# Designing a minibinder against a HIT domain-containing protein

Target, a HIT domain-containing protein from the Patescibacteria group: MENCIFCKIVKKEIPCVKVYEDENFLAFLDIEPVMDGHLLIIPKEHVVWMQDAEDETISEIFKLSKKLMHAQKISLGCDYVVISVVGKDVPHFHVHLIPRLLNDKFSNWPTKKYQGEEANKIAEKISSAL

Starting binder: NNHRERREAAMIEHAVYIYKLIKEAQALVDAGRFDEAKAVLDKTEREIERLAREYRKHPGGGYLVRTLATALDSVRADLAAREAQ

Modelled complex:
Amino acid sequence: MENCIFCKIVKKEIPCVKVYEDENFLAFLDIEPVMDGHLLIIPKEHVVWMQDAEDETISEIFKLSKKLMHAQKISLGCDYVVISVVGKDVPHFHVHLIPRLLNDKFSNWPTKKYQGEEANKIAEKISSAL
Amino acid sequence: NNHRERREAAMIEHAVYIYKLIKEAQALVDAGRFDEAKAVLDKTEREIERLAREYRKHPGGGYLVRTLATALDSVRADLAAREAQ
């Protein structure tokens, strides 16, 4: 995918700070980290969304995530690691691994409340599309 | 659309070109050709500034500028260390 920044990183045409690489995956530091040690893990194969990836790719990227979370805990001393899949900025499936402390002050996502039958109606819409 | 896609392609290809300059500068540092490395690094910095001016608001533009600037700084640091020997 010639227009994808992460594909260029895989081809070594754009730089990254690499932490891990194998035949199918690359992990490197996010240059705009939430916390020190914030990692991105990508499949080398270009796929835009997680739901479009092969089942094996999804299985293996999460197994690799477990290995990398352990390394982050040991080396950085974080209490836990947040895993997140967000794809709006670069159209290439990537998993964020964000080190966190139990007592850190980073805000959670804003929340809302459902009113009346909103929750039931939304649940039915999702269930009906399965 | 076609215009957005062409603009994104141009941004990425410019970033690829800049990284080629960074790799050229590093090769010159490795060879002990420090004045030539400095000239390429100066050109590279100007190209990063141009990328930033054109694409800072484009999705991915800020990421490209920062990652290339980090790579440039690494080569400058290596040049300084080797020249001081």
């Amino acid at each position: 995918m010639e227009n994808c920044i992460f594909c260029k990183i895989v081809k070594k045409e754009i730089p990254c700070v690499k932490v891990y690489e194998d035949e199918n995956f690359l992990a490197f530091l996010d240059i705009e980290p939430v916390m020190d040690g914030h990692l991105l893990i990508i499949p080398k194969e270009h796929v835009v969304w997680m739901q479009d990836a092969e089942d094996e790719t999804i299985s293996e990227i999460f197994k690799l995530s477990k290995k990398l979370m352990h390394a982050q805990k040991i080396s950085l001393g974080c209490d836990y690691v947040v895993i997140s899949v967000v794809g709006k900025d670069v159209p290439h499936f990537h998993v964020h691994l964000i080190p966190r402390l139990l007592n850190d002050k980073f805000s959670n996502w804003p929340t809302k409340k459902y009113q009346g039958e909103e929750a039931n109606k939304i649940a039915e819409k999702i269930s009906s599309a399965l | 659309n076609n215009h957005r896609e062409r603009r994104e392609a141009a941004m990425i290809e410019h970033a690829v070109y800049i990284y080629k300059l960074i790799k050229e500068a590093q090769a010159l540092v490795d060879a002990g050709r420090f004045d030539e490395a400095k000239a390429v690094l100066d050109k590279t910095e100007r190209e990063i500034e141009r990328l930033a001016r054109e694409y800072r608001k484009h999705p991915g533009g800020g990421y490209l500028v920062r990652t290339l600037a980090t790579a440039l700084d690494s080569v400058r640091a290596d040049l300084a260390a080797r020249e001081a020997q």

Every structure and binding effect described here is computed, not measured.

## Round 1

Q: What does T67Y, in the binder's helix 3, do?

A: It is predicted to destabilize the complex severely. T67 hydrogen-bonds to the backbone of target P15, whereas the mutant cannot be placed reliably. Tyrosine may be too bulky to sit this close to the target.

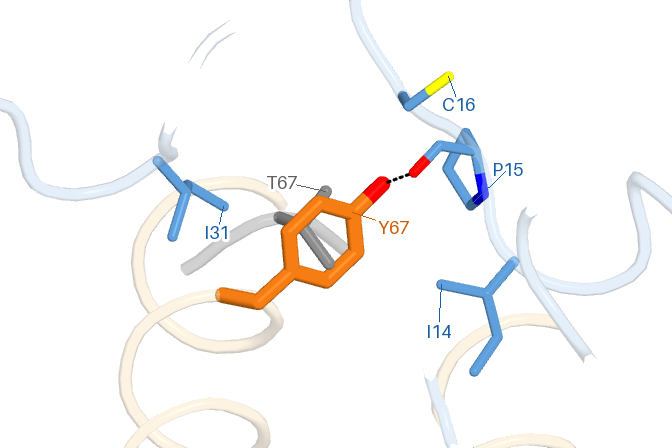
T67Y near target I14, P15, C16 and I31, with the old side chain gray, the new one orange and target residues blue. These views use one predicted model apiece and draw its polar contacts as dashes; the text goes by what most predictions agree on, which may be fewer bonds.

## Round 2

Q: How does K23A, in helix 1, fare?

A: It ranks lower. K23 only grazes target K12, and alanine makes no lasting contact. So faint an interaction hardly explains the drop.

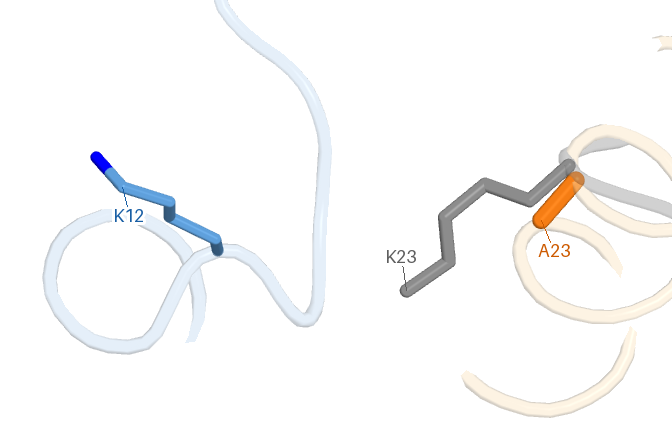
K23A beside target K12.

## Round 3

Q: What happens with I12H, in helix 1?

A: It scores far below the parent sequence. Histidine keeps isoleucine's packing against target N3, C4, I5 and K8, and adds a hydrogen bond to N3's backbone. A polar ring probably suits this partly hydrophobic patch poorly, despite the extra bond.

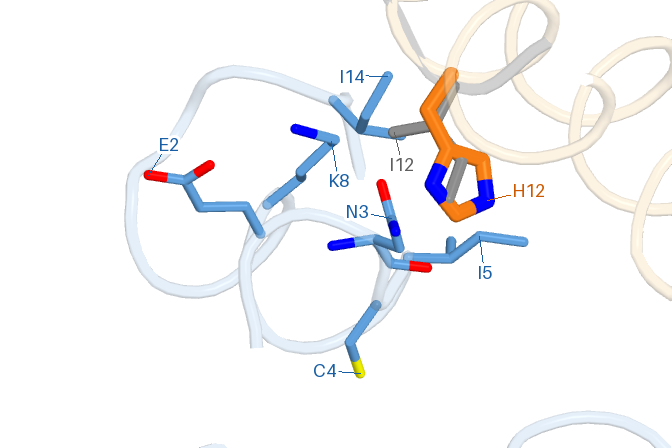
I12H with target N3, C4, I5 and K8.

## Round 4

Q: Does L64I, in helix 3, matter?

A: Yes, it comes out behind in the prediction. Leucine rests against target I5 and I14, while isoleucine reaches only I5. Binder T67 also trades its hydrogen bond to target P15 for packing. Branching nearer the backbone may spoil the fit.

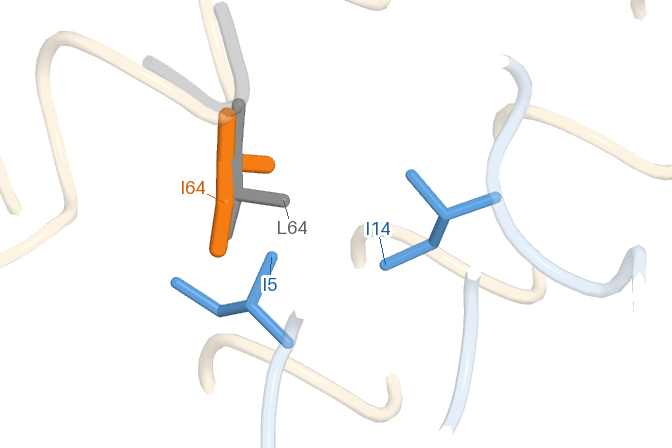
L64I with target I5 and I14.

## Round 5

Q: What about Y63T, in helix 3?

A: It ranks worse. Tyrosine covers target I5, I9 and I31. Threonine keeps only I31, though it gains a hydrogen bond to target E32, and binder T67 loses its bond to P15. The new bond apparently cannot replace the ring's hydrophobic coverage.

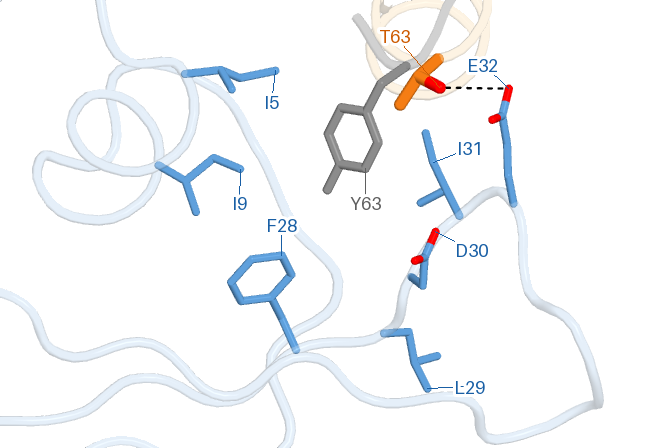
Y63T with target I5, I9, I31 and E32.

## Round 6

Q: How does A9V in helix 1 combine with L64I and L68K in helix 3?

A: The trio scores far below the parent sequence, with no dependable binding arrangement. Originally, A9 brushes target N3, L64 meets I5 and I14, and L68 meets P15. L64I is unfavorable alone, and a charge beside proline may add to the cost, but the other mutations are not tested separately.

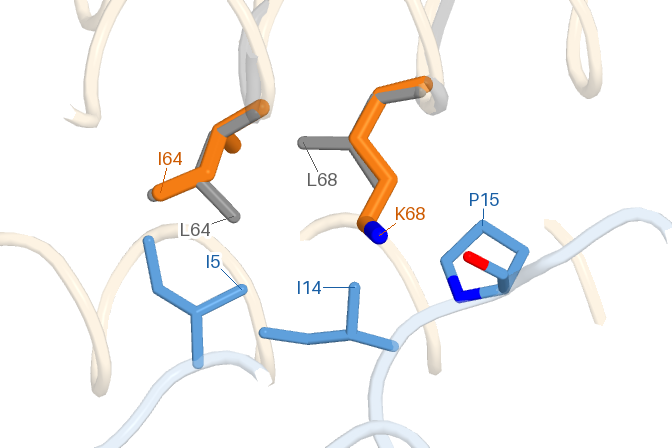
L64I and L68K, laid onto the earlier design's pose, with target I5, I14 and P15.

## Round 7

Q: What follows from A15W and Y19A in helix 1, plus T70I in helix 3?

A: They come out far behind, and the binder's modelled position becomes uncertain. In the parent sequence, A15 skims target I14, Y19 lies over E13, I14 and P15, and T70 touches I31. Crowding and lost packing are both plausible, so no single mutation can be blamed.

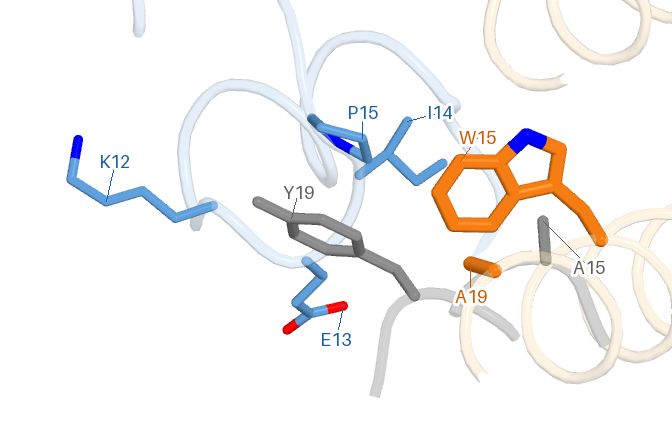
Y19A and A15W with target K12, E13, I14 and P15.

## Round 8

Q: Where does T70V, in helix 3, leave the design?

A: It ranks higher and becomes the parent sequence. Both residues lean on target I31, while binder Y63 loses touch with I5 and I9. The contacts do not explain the gain, but replacing a hydroxyl with a methyl plausibly suits the hydrophobic I31.

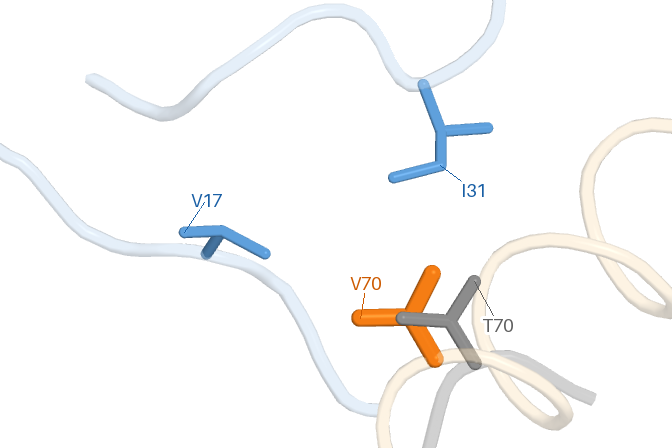
T70V with target V17 and I31.

## Round 9

Q: What is the effect of Y63W?

A: It is predicted to stabilize the complex and is carried forward. Tyrosine now contacts only target I31, whereas tryptophan spreads across I9, F28, I31 and E32 and hydrogen-bonds to D30. Together with Y63T, this suggests the site rewards a broad aromatic surface.

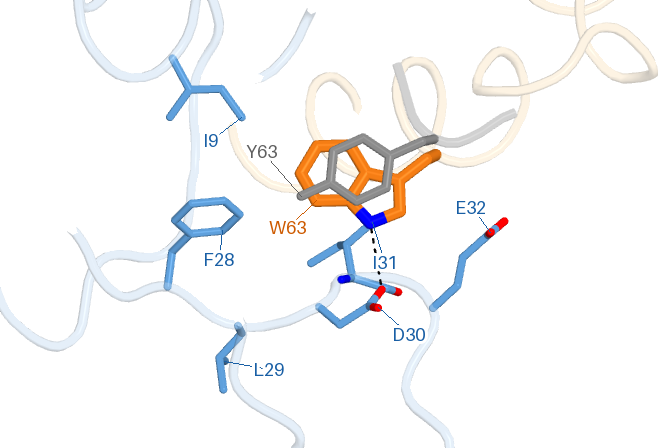
Y63W with target I9, F28, D30, I31 and E32.

## Round 10

Q: How does Y19N, in helix 1, compare?

A: It ranks about level, so the parent sequence stays. Tyrosine lies along the target loop from K12 to P15. Asparagine still touches E13, I14 and P15 and hydrogen-bonds to the backbone of K12 and E13, perhaps offsetting the lost ring.

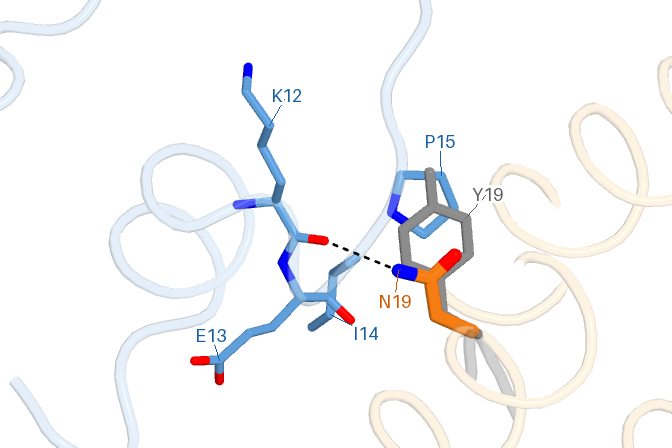
Y19N with target K12, E13, I14 and P15.

## Round 11

Q: Does R7M, in helix 1, change anything?

A: The prediction barely moves, and R7 stays. Neither side chain holds a contact with the target, which probably explains the indifference.

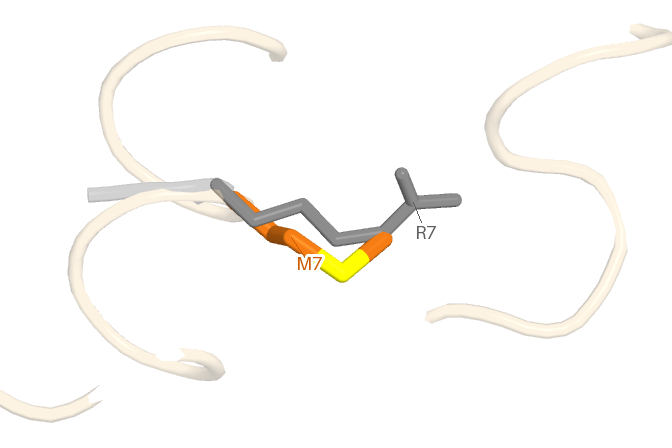
R7M, with no target residue close enough to draw.

## Round 12

Q: What do E8N and Y19N in helix 1 do alongside G62S in helix 3?

A: They come out ahead in the prediction and form the new parent sequence. Where E8 only brushes target N3, N8 packs against it and hydrogen-bonds to its side chain and backbone. The backbones of binder E5 and A9 now bond to N3 too. N19 again bonds to the backbone of target K12 and E13, and S62 turns glycine's glancing contact with target E32 into a hydrogen bond.

Y19N alone is neutral, so the other mutations or the combination probably supply the gain.

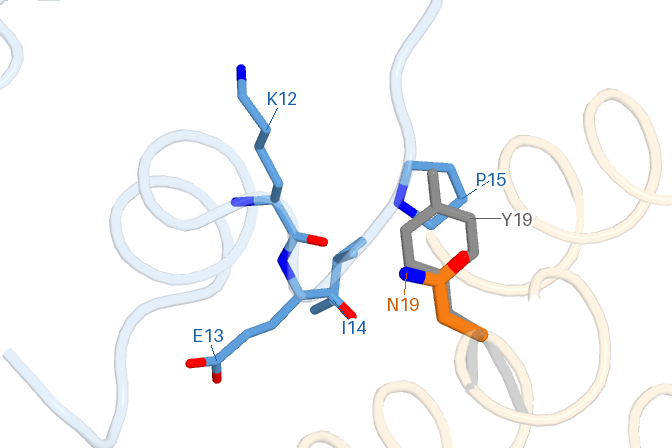
Y19N with target K12, E13, I14 and P15.

## Round 13

Q: How does E5D in helix 1 fare with L64F and L68M in helix 3?

A: The set ranks far worse. D5 loses the backbone bond to target N3, and binder N8 lets go of N3 as well. F64 keeps target I5 but loses I14, echoing L64I, while M68, like leucine, meets P15. Each mutation's share is unknown.

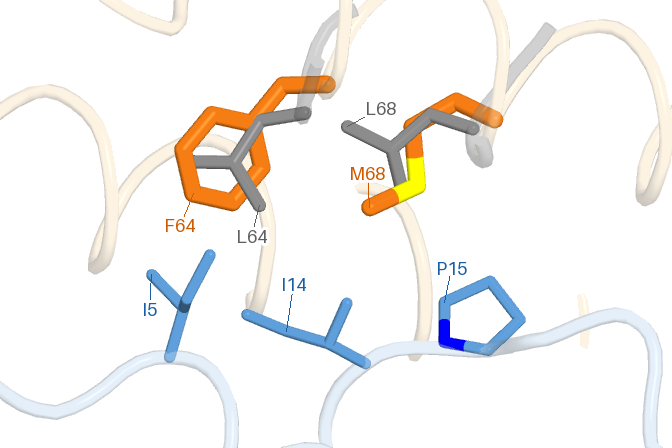
L64F and L68M with target I5, I14 and P15.

## Round 14

Q: What does I12Y do?

A: It scores below the parent sequence. Tyrosine keeps the contacts with target N3, C4, I5 and K8, but binder E5 and N8 lose their hydrogen bonds to N3. Considering I12H too, a ring seems to fit here less well than a compact aliphatic side chain.

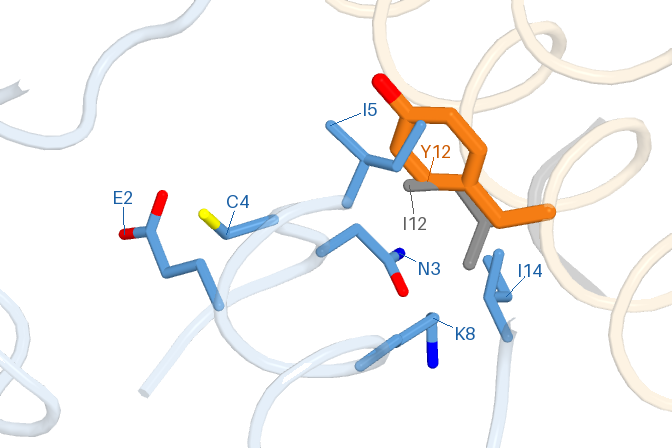
I12Y with target N3, C4, I5 and K8.

## Round 15

Q: How does E5Q, in helix 1, rank?

A: About even, so it is not kept. E5's backbone bond to target N3 fades to a light touch, suggesting that neither this bond nor the charge contributes much.

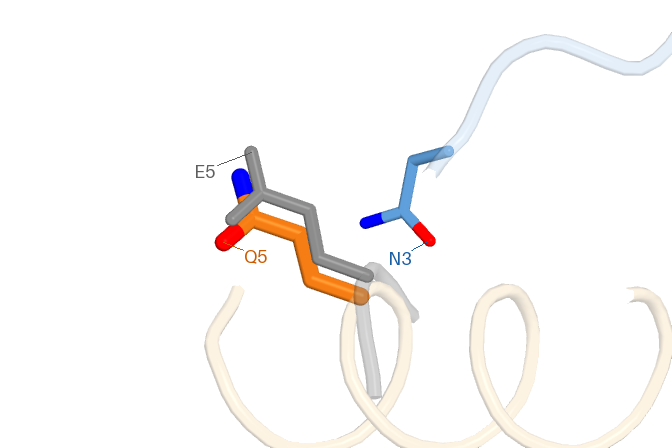
E5Q beside target N3.

## Round 16

Q: And what about E5T?

A: The prediction is essentially unchanged, and E5 stays. Threonine also replaces the bond to target N3 with a marginal contact, so this position appears tolerant.

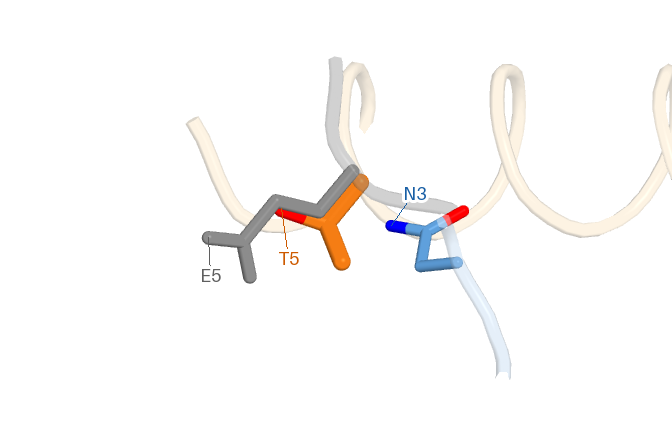
E5T beside target N3.

## What the target wants

The best design comes from round 12 and carries E8N, Y19N, G62S, Y63W and T70V. It ranks far above the starting binder, with a confidently predicted interface.

Final sequence: NNHRERRNAAMIEHAVYINKLIKEAQALVDAGRFDEAKAVLDKTEREIERLAREYRKHPGGSWLVRTLAVALDSVRADLAAREAQ

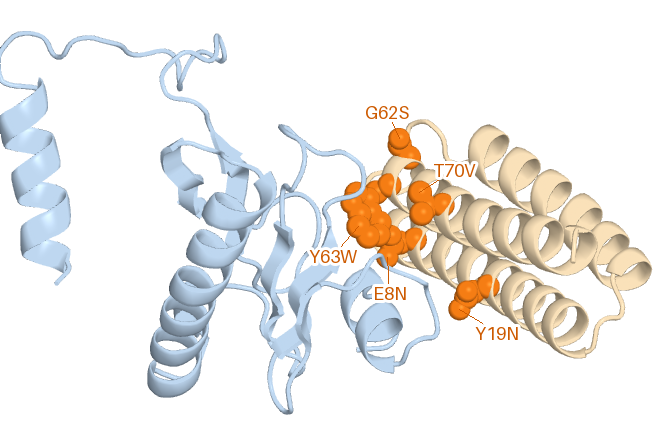
The final complex, target pale blue and binder pale orange, with side chains that differ from the start as orange spheres.

The predictions favor hydrophobic side chains of the appropriate shape at the center: binder I12 against target C4 and I5, L64 bridging I5 and I14, a large aromatic at 63 over I9, F28 and I31, and valine at 70 against I31. Binder V16, L68 and A71 add packing along target I14 and P15.

Around these, they favor keeping K23 and the small T67, which bond to the target's backbone, and the combination of N8, N19 and S62, which hydrogen-bond to target N3, the K12–E13 backbone and E32, respectively. Binder R66 also forms a salt bridge with E32, though it is never varied. Positions 5 and 7 tolerate the single mutations tried.

The predictions argue against rings at 12, tyrosine at 67, shrinking 23 or 63, and replacements at 64 that give up target I14. An added hydrogen bond is not enough when the side chain suits its surroundings poorly.